User: How can a helical minibinder cover a site that mixes exposed hydrophobic side chains with charged groups? The target is a reverse transcriptase RNase H-like domain-containing protein from Araneus ventricosus.

Target sequence: MAKATLLYHPSVDAKLALVTDSRDFAMGGVLQEISSNGPKPLGFFPKKLSPTQCKYSTYDRELLAAYSAIQHFRHLLEARVFTLYVDHKPLIFAFKQKQGKATPRRLKQLDFISQFTTDIKCLPGKGNVVADTLSRICEIQFSSLSDLEL

Starting binder: SIAELQQEAMIFLAKQWFKRTSEAYKEGKEEYIDEISEAFREAMQKLYAKAQELIKNGGSEEEFKKARDEIYKEFYEKVSEILNR

Modelled complex:
Amino acid sequence: MAKATLLYHPSVDAKLALVTDSRDFAMGGVLQEISSNGPKPLGFFPKKLSPTQCKYSTYDRELLAAYSAIQHFRHLLEARVFTLYVDHKPLIFAFKQKQGKATPRRLKQLDFISQFTTDIKCLPGKGNVVADTLSRICEIQFSSLSDLEL
Amino acid sequence: SIAELQQEAMIFLAKQWFKRTSEAYKEGKEEYIDEISEAFREAMQKLYAKAQELIKNGGSEEEFKKARDEIYKEFYEKVSEILNR
């Protein structure tokens, strides 16, 4: 099982960003230091989903990804300001609303994340820029576009 | 701005890394996860370094986009090679 390695220790005053996502078979996170000169990658967290977790809804897999990535990077994130970026808008609203009917697992994971950050945003959309990039790559490589989903 | 273009490119690479990592786990290629992650890390570091260079030296957005596309090509070639072993 592969594990992301932290490449640099961030400065004490650095702003951090954690980008998380889940897919059909894995979840993960990318930790970044944000400076005036742009983002700098600090570490990667890849993790295979268990058979049970593969059956979670998209919402529950995205929540698990954020929860697990924060646990993985906990020693860097404790008592620090960071932004959590997720790619599932309903999850963002869950942090803003009372969860009267949520499962115990969802409540536990939402509460844990809220102890670390309330700055939770959706990943920016880049439809035209991404499509332009794919066109240039395909012209150069003669490769299939089926492996590049936006 | 160049900083905005770099942020967009970093997000694009992160999304591709999530996709490729999931594909590797699906196909039983877990042993290559570290190497795949290193390829993405190198691409992201090259983007950061190029953005720093161009901002410091007054470079243009078009210069960054050209470098970005070359870095994307290198990254795709390396990951494809790893996954096709």
């Amino acid at each position: 099982m592969a594990k992301a390695t932290l490449l640099y220790h961030p400065s004490v005053d650095a702003k951090l960003a954690l980008v998380t996502d889940s897919r059909d078979f894995a979840m993960g996170g990318v930790l970044q230091e944000i400076s005036s000169n742009g983002p700098k990658p600090l570490g990667f967290f890849p993790k295979k989903l268990s058979p049970t977790q593969c059956k979670y809804s998209t919402y529950d897999r995205e929540l698990l990804a954020a929860y697990s990535a924060i646990q993985h990077f906990r020693h860097l994130l404790e008592a620090r300001v960071f932004t959590l970026y997720v790619d599932h808008k309903p999850l963002i609203f869950a942090f803003k609303q009372k969860q009267g009917k949520a499962t115990p697992r969802r409540l536990k994971q939402l509460d844990f994340i809220s102890q670390f950050t309330t700055d939770i945003k959706c990943l920016p959309g880049k439809g035209n820029v991404v499509a332009d990039t794919l066109s240039r790559i395909c012209e150069i490589q003669f490769s299939s576009l089926s492996d590049l989903e936006l | 701005s160049i900083a905005e273009l770099q942020q967009e490119a970093m997000i694009f690479l992160a999304k591709q890394w999530f996709k490729r990592t999931s594909e590797a786990y699906k196909e039983g290629k877990e042993e290559y996860i570290d190497e795949i992650s290193e390829a993405f890390r190198e691409a992201m570091q090259k983007l950061y370094a190029k953005a720093q260079e161009l901002i410091k030296n007054g470079g243009s957005e078009e210069e960054f986009k050209k470098a970005r596309d070359e870095i994307y090509k290198e990254f795709y070639e390396k990951v494809s090679e790893i996954l096709n072993r």

Reply: It has to bury nonpolar surface while leaving charges paired or in water. The binder's helices 1 and 2 lie across the target's strands, around V30 and F44, while helix 3 meets the target helix bearing R136. All structures and outcomes here are computational predictions, not measurements. Each trial changes the binder and is compared with the template, the best design so far.

User: Briefly: E8G/Y72L and binding?

Reply: Predicted binding is much weaker. Binder E8 in helix 1 only grazes target V129, whereas Y72 in helix 3 rests on target T133 and I137. The variant has no reliable pose, so its contacts cannot explain the drop.

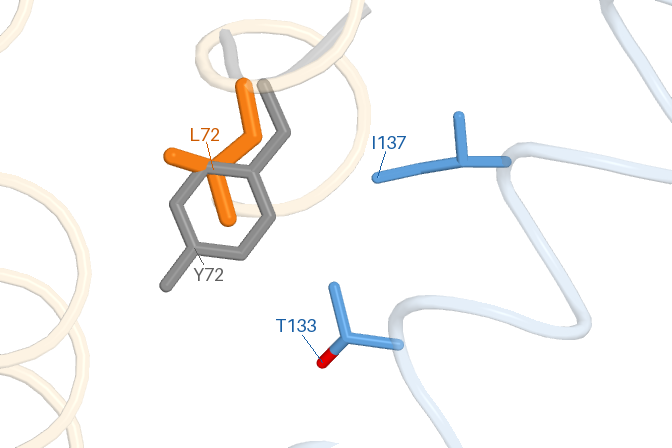
Y72L laid onto the template's pose near target T133 and I137, with the old side chain gray, the new orange and target residues blue. These views use one predicted model apiece and draw its polar contacts as dashes; the text counts only contacts that most of the models share.

User: If F18H/S22V were made, would binding suffer?

Reply: Yes, in the prediction. In helix 1, F18 covers target V19 to D21, R23 and G28 to V30. Histidine hydrogen-bonds to target D21 and A26 but leaves the valines. Binder V22 still packs, yet cannot make serine's hydrogen bond to the target's F25 backbone. The pose shifts, and either change could be responsible.

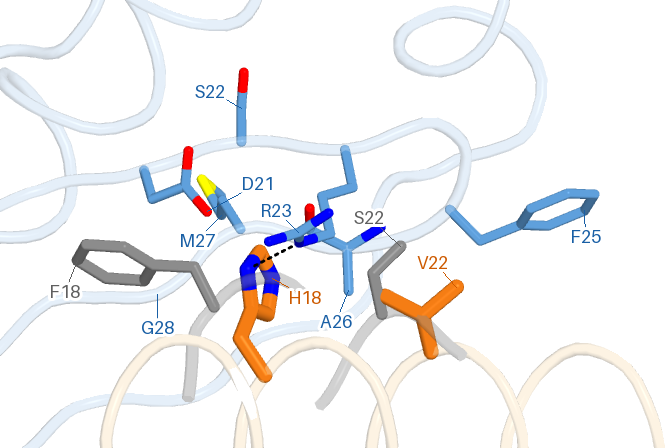
F18H/S22V near target D21, R23, F25 and A26.

User: How should Q7F/E30D rank against the template?

Reply: Above it in predicted binding, so it becomes the template. In helix 1, Q7 hardly reaches target P39, while phenylalanine packs against P39 and Y85, plausibly burying more nonpolar surface. In helix 2, D30 keeps the salt bridge to target K48 and also packs against it. Both may contribute.

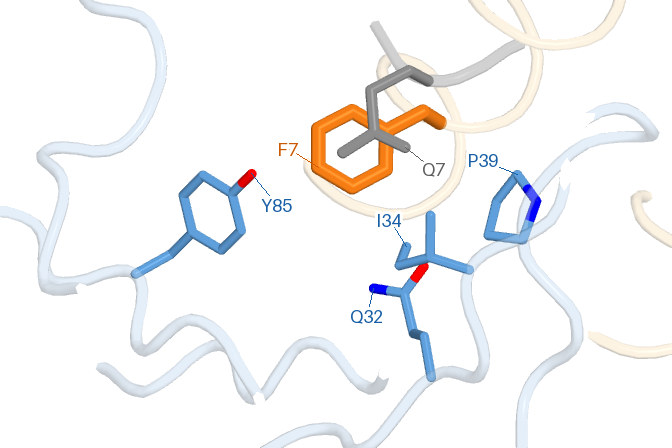
Q7F near target P39 and Y85.

User: What does K65R/D69N do to binding?

Reply: Essentially nothing, by prediction, so the template stays. In helix 3, K65 brushes target R136 and arginine finds no lasting partner. N69 gives up aspartate's salt bridge to R136, suggesting that this pair adds little.

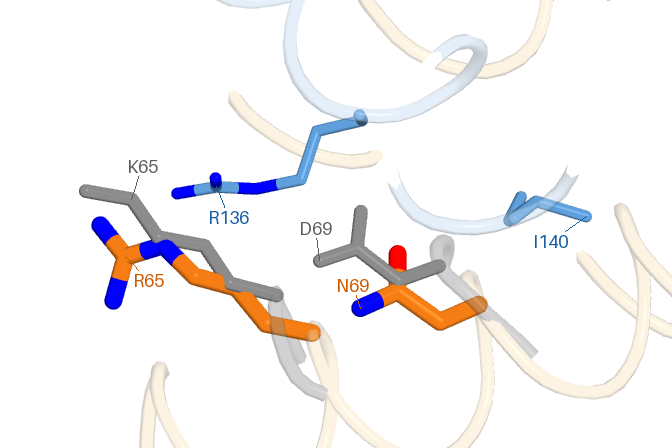
K65R/D69N near target R136 and I140.

User: Would binding suffer with E8G/D69N?

Reply: No, it is predicted to hold steady, and the template stays. G8 loses glutamate's contact with target V129, and N69 again lacks the salt bridge. Tolerance of E8G here points to Y72L as the likelier cause of the first trial's drop, though the templates differ.

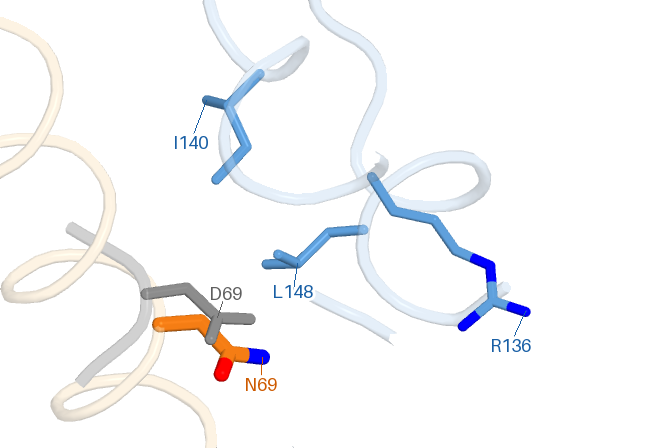
D69N near target R136, I140 and L148.

User: Where does Q45L/F75Y rank?

Reply: Above the template in predicted binding, and both changes carry forward. In helix 2, Q45 lies against target L7, while leucine lies against target Y8, a reasonable partner for a nonpolar side chain. Position 75 in helix 3 has no stable target contact either way, so any effect there is probably indirect.

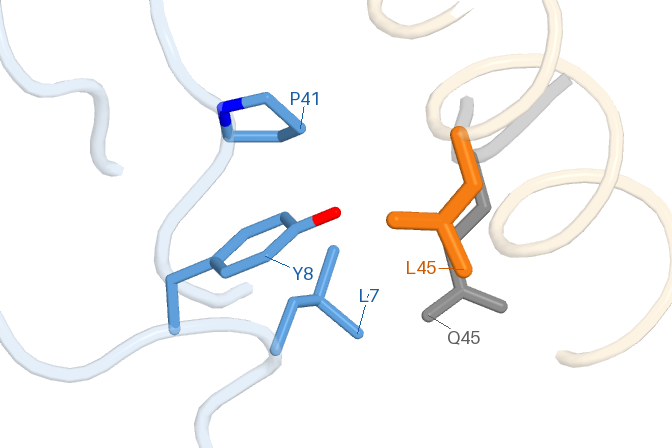
Q45L near target L7, Y8 and P41.

User: Briefly: M10F/E23T?

Reply: No clear predicted effect, so neither is kept. In helix 1, phenylalanine covers the same target Q32, P39 and P41 as methionine, so either hydrophobic shape seems to serve. Binder position 23 stays clear of the target.

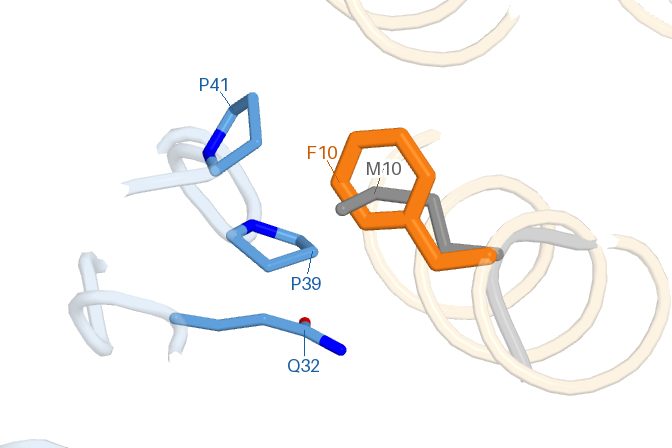
M10F near target Q32, P39 and P41.

User: If F12E/K15R were made, would binding suffer?

Reply: No, it is expected to hold, and the template stays. In helix 1, position 12 trades target T133 for V130 and L134. R15 preserves lysine's salt bridge to target D87 and packing on L123, as suits another long cation. Its extra hydrogen bond to the target's P124 backbone brings no evident net gain.

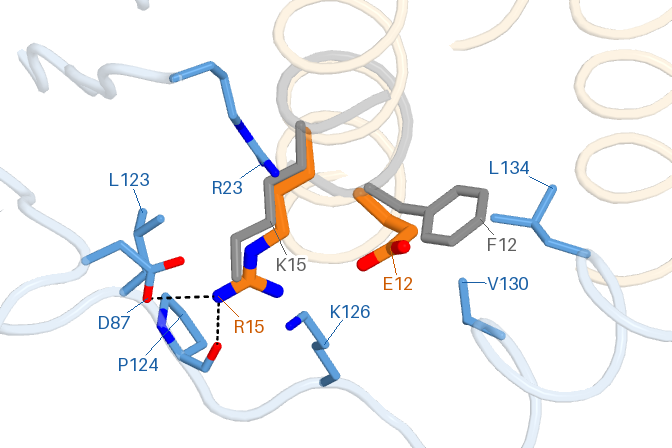
F12E/K15R near target D87, L123, P124, V130 and L134.

User: How should Q6K/F7Q rank?

Reply: Below the template in predicted binding. In helix 1, K6 keeps glutamine's hydrogen bond to the target's P39 backbone and adds one to N37. F7 spans target I34, P39, Y85 and P124, but glutamine retains only P39. Losing the ring is the likelier cost, consistent with the earlier Q7F result.

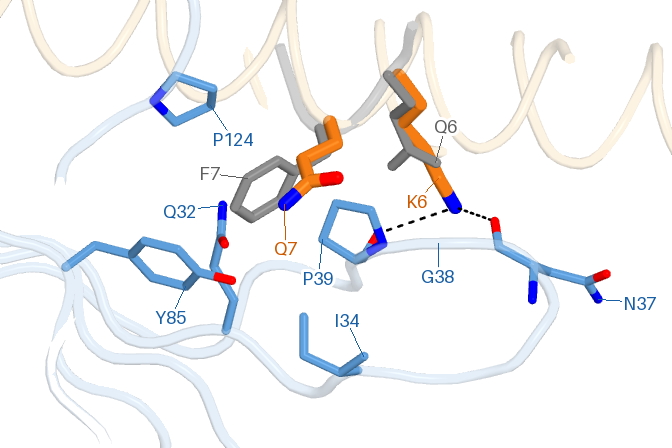
Q6K/F7Q near target I34, N37, P39, Y85 and P124.

User: What does D30V/Y76P do?

Reply: It impairs predicted binding. V30 cannot form the salt bridge to target K48, and P76 loses tyrosine's packing on target F142. Proline may also distort helix 3, so there are several possible causes.

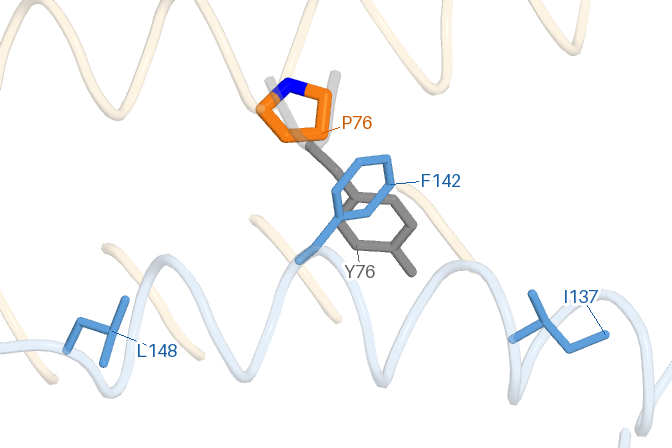
Y76P near target I137, F142 and L148.

User: Would binding suffer with E8D/F40L?

Reply: No, it is predicted to improve, making this the template. Position 8 goes from no lasting contact to grazing target P124. In helix 2, leucine keeps phenylalanine's contact with target F44 but leaves V30, while binder F18 gains packing on target V19, T20 and V30. The smaller residue may let helix 1 settle closer, though neither change is tested alone.

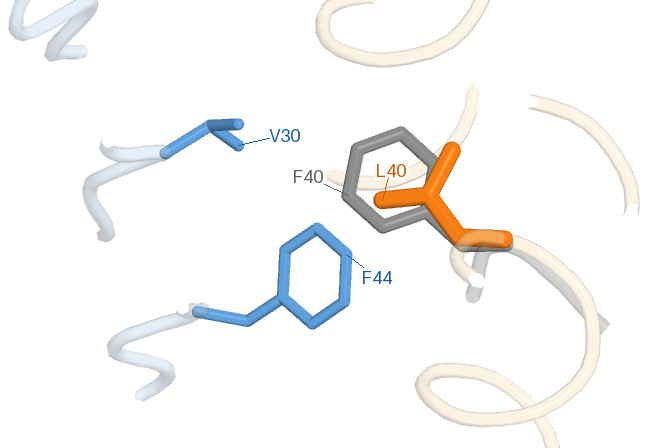
F40L near target V30 and F44.

User: Where does E62D/Y76L rank?

Reply: Level in predicted binding, so the template stays. Position 62 in helix 3 is off the interface with either acid. Y76 packs on target F142 and hydrogen-bonds to D147, while leucine merely brushes target I137. Those tyrosine contacts appear dispensable.

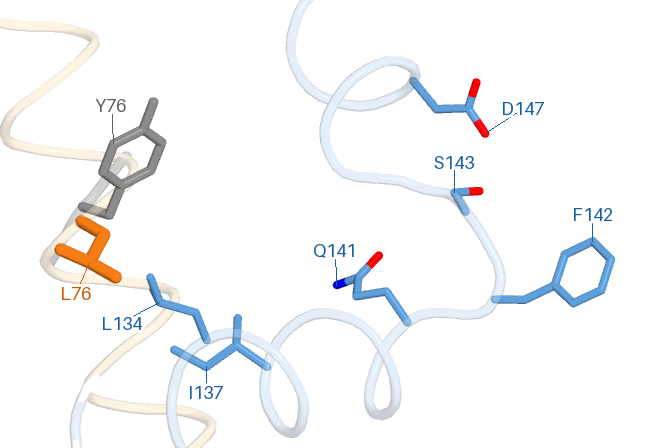
Y76L near target I137, F142 and D147.

User: Briefly: K19N/Y76M?

Reply: No real predicted effect, and neither is kept. Position 19 in helix 1 only skims target R23 with either residue. M76 exchanges target F142 and D147 for I137. The earlier D30V/Y76P loss therefore more likely reflects proline or the missing salt bridge than the missing ring.

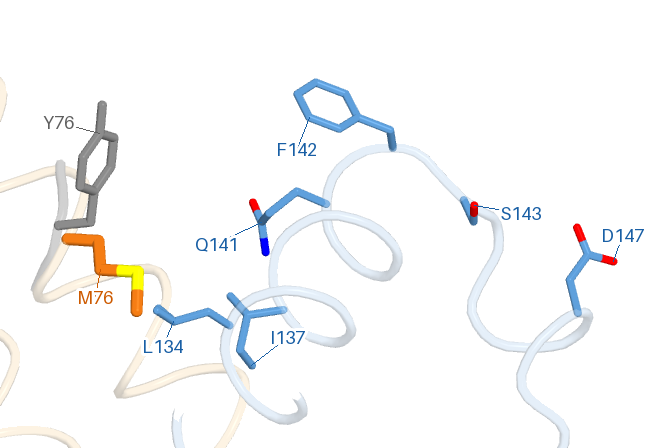
Y76M near target I137, F142 and D147.

User: If F18N/R68L were made, would binding suffer?

Reply: Yes, predicted binding falls. N18 hydrogen-bonds to target D21 but abandons the surface around V19 and V30. In helix 3, L68 removes a positive charge near target R136 and packs on V130, which looks favorable. As with histidine, polar bonds at position 18 seem a poor substitute for phenylalanine's packing.

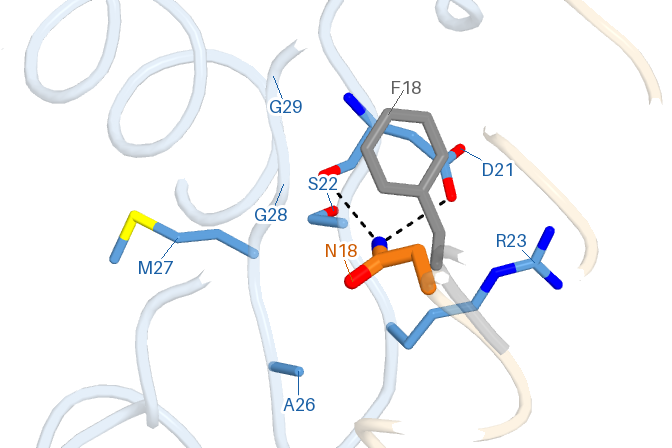
F18N near target D21, R23, G28 and G29.

User: How should W17S/S37L rank?

Reply: Far below the template in predicted binding. In helix 1, W17 covers target V30, F44 and P46, which serine cannot reach. In helix 2, L37 packs on P46, which S37 only grazed. Binder F7, K15 and F18 also lose contacts, suggesting that the large indole helps seat the whole helix.

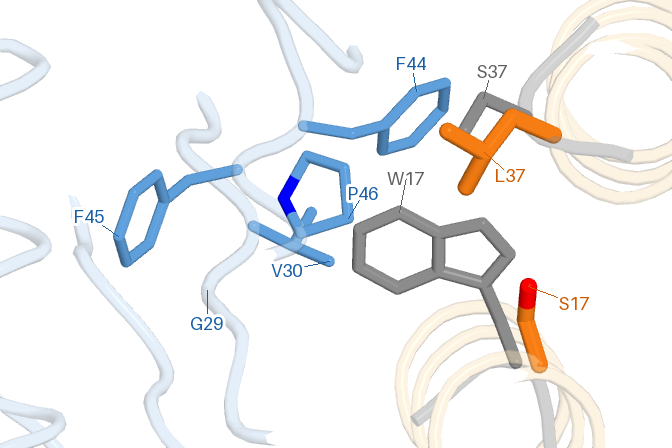
W17S/S37L near target V30, F44 and P46.

User: What does S22L/K73F do?

Reply: It sharply impairs predicted binding. Binder S22 sits against target R23 and hydrogen-bonds to the F25 backbone, while K73 in helix 3 rests on target I140. No dependable pose emerges, leaving the cause open. Leucine, like valine earlier, lacks the hydroxyl and may crowd that target loop.

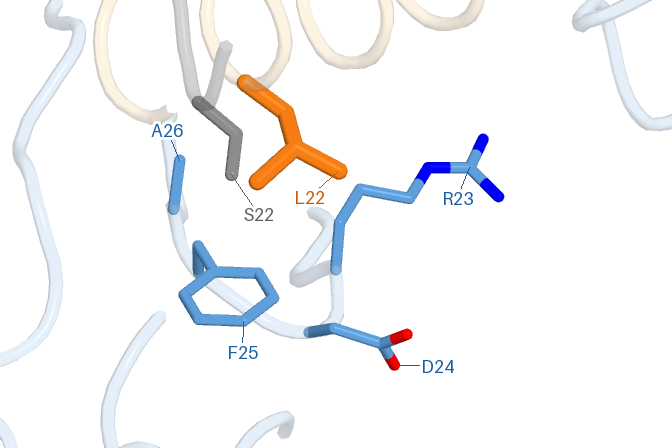
S22L near target R23, D24, F25 and A26.

User: Would binding suffer with K15W/Y72M?

Reply: Yes, it is predicted to weaken. W15 packs more widely, reaching target D21 and R23, but loses the salt bridge to D87 that lysine and arginine both make. M72 scarcely reaches target T133 and I137, where tyrosine sits firmly. Either loss could matter.

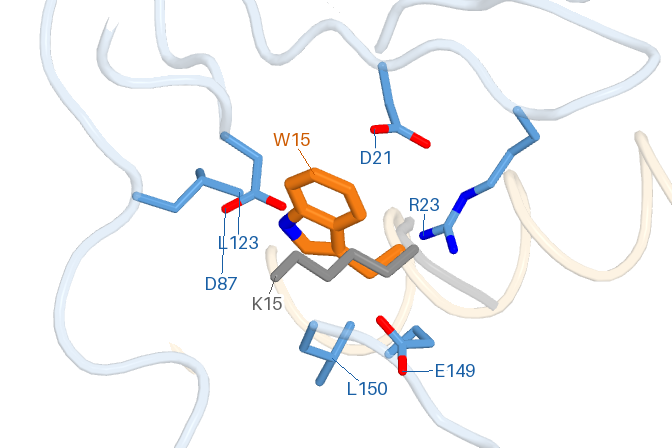
K15W near target D21, R23, D87 and L123.

User: Where does D8N/I33L rank?

Reply: Far below the template in predicted binding. N8 grazes target P124 just as aspartate does. In helix 2, I33 packs on target P46, but leucine loses that contact. Since position 8 tolerated glycine earlier, isoleucine's branching may be what matters, though these small contact differences hardly explain so large a drop.

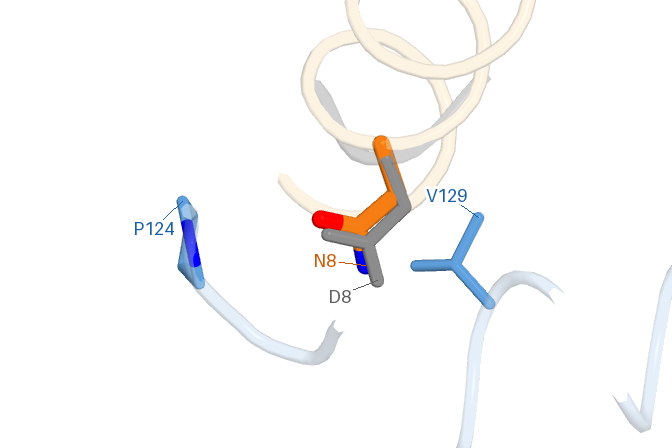
D8N near target P124 and V129.

User: Which design is best overall, and what does this target want?

Reply: The best carries Q7F/E8D/E30D/F40L/Q45L/F75Y. It is predicted to bind far better than the start, with a confidently modelled interface.

Final binder: SIAELQFDAMIFLAKQWFKRTSEAYKEGKDEYIDEISEALREAMLKLYAKAQELIKNGGSEEEFKKARDEIYKEYYEKVSEILNR

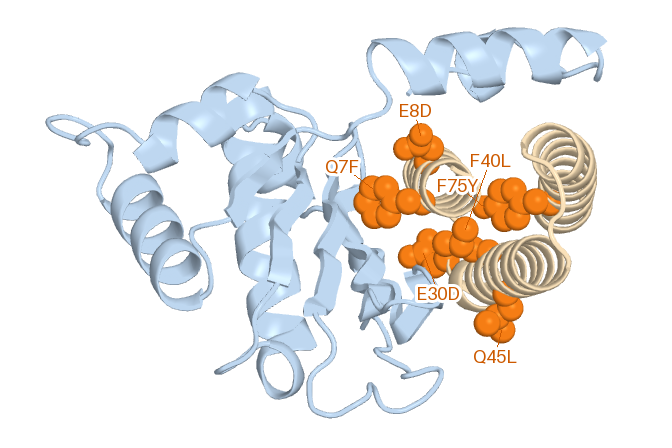
The final complex, with the target pale blue, the binder pale orange and side chains that differ from the start as orange spheres.

Because changes come in pairs, each position's role is an inference. The predictions favor an aromatic core on helix 1: F7 against target P39 and Y85, W17 over target V30, F44 and P46, and F18 across target V19 and G28 to V30. On helix 2, they favor I33 against target P46 and leucines at 40 and 45, and on helix 3, Y72 against target T133 and I137.

Around that core, they favor lysine or arginine at binder position 15 for target D87, a small hydroxyl at 22 for the target's F25 backbone, and an acid at 30 for target K48. Binder positions 10, 12, 19, 69 and 76 appear more forgiving. The predictions argue against small or polar replacements for the core aromatics, larger nonpolar residues at 22, leucine at 33 and proline within helix 3.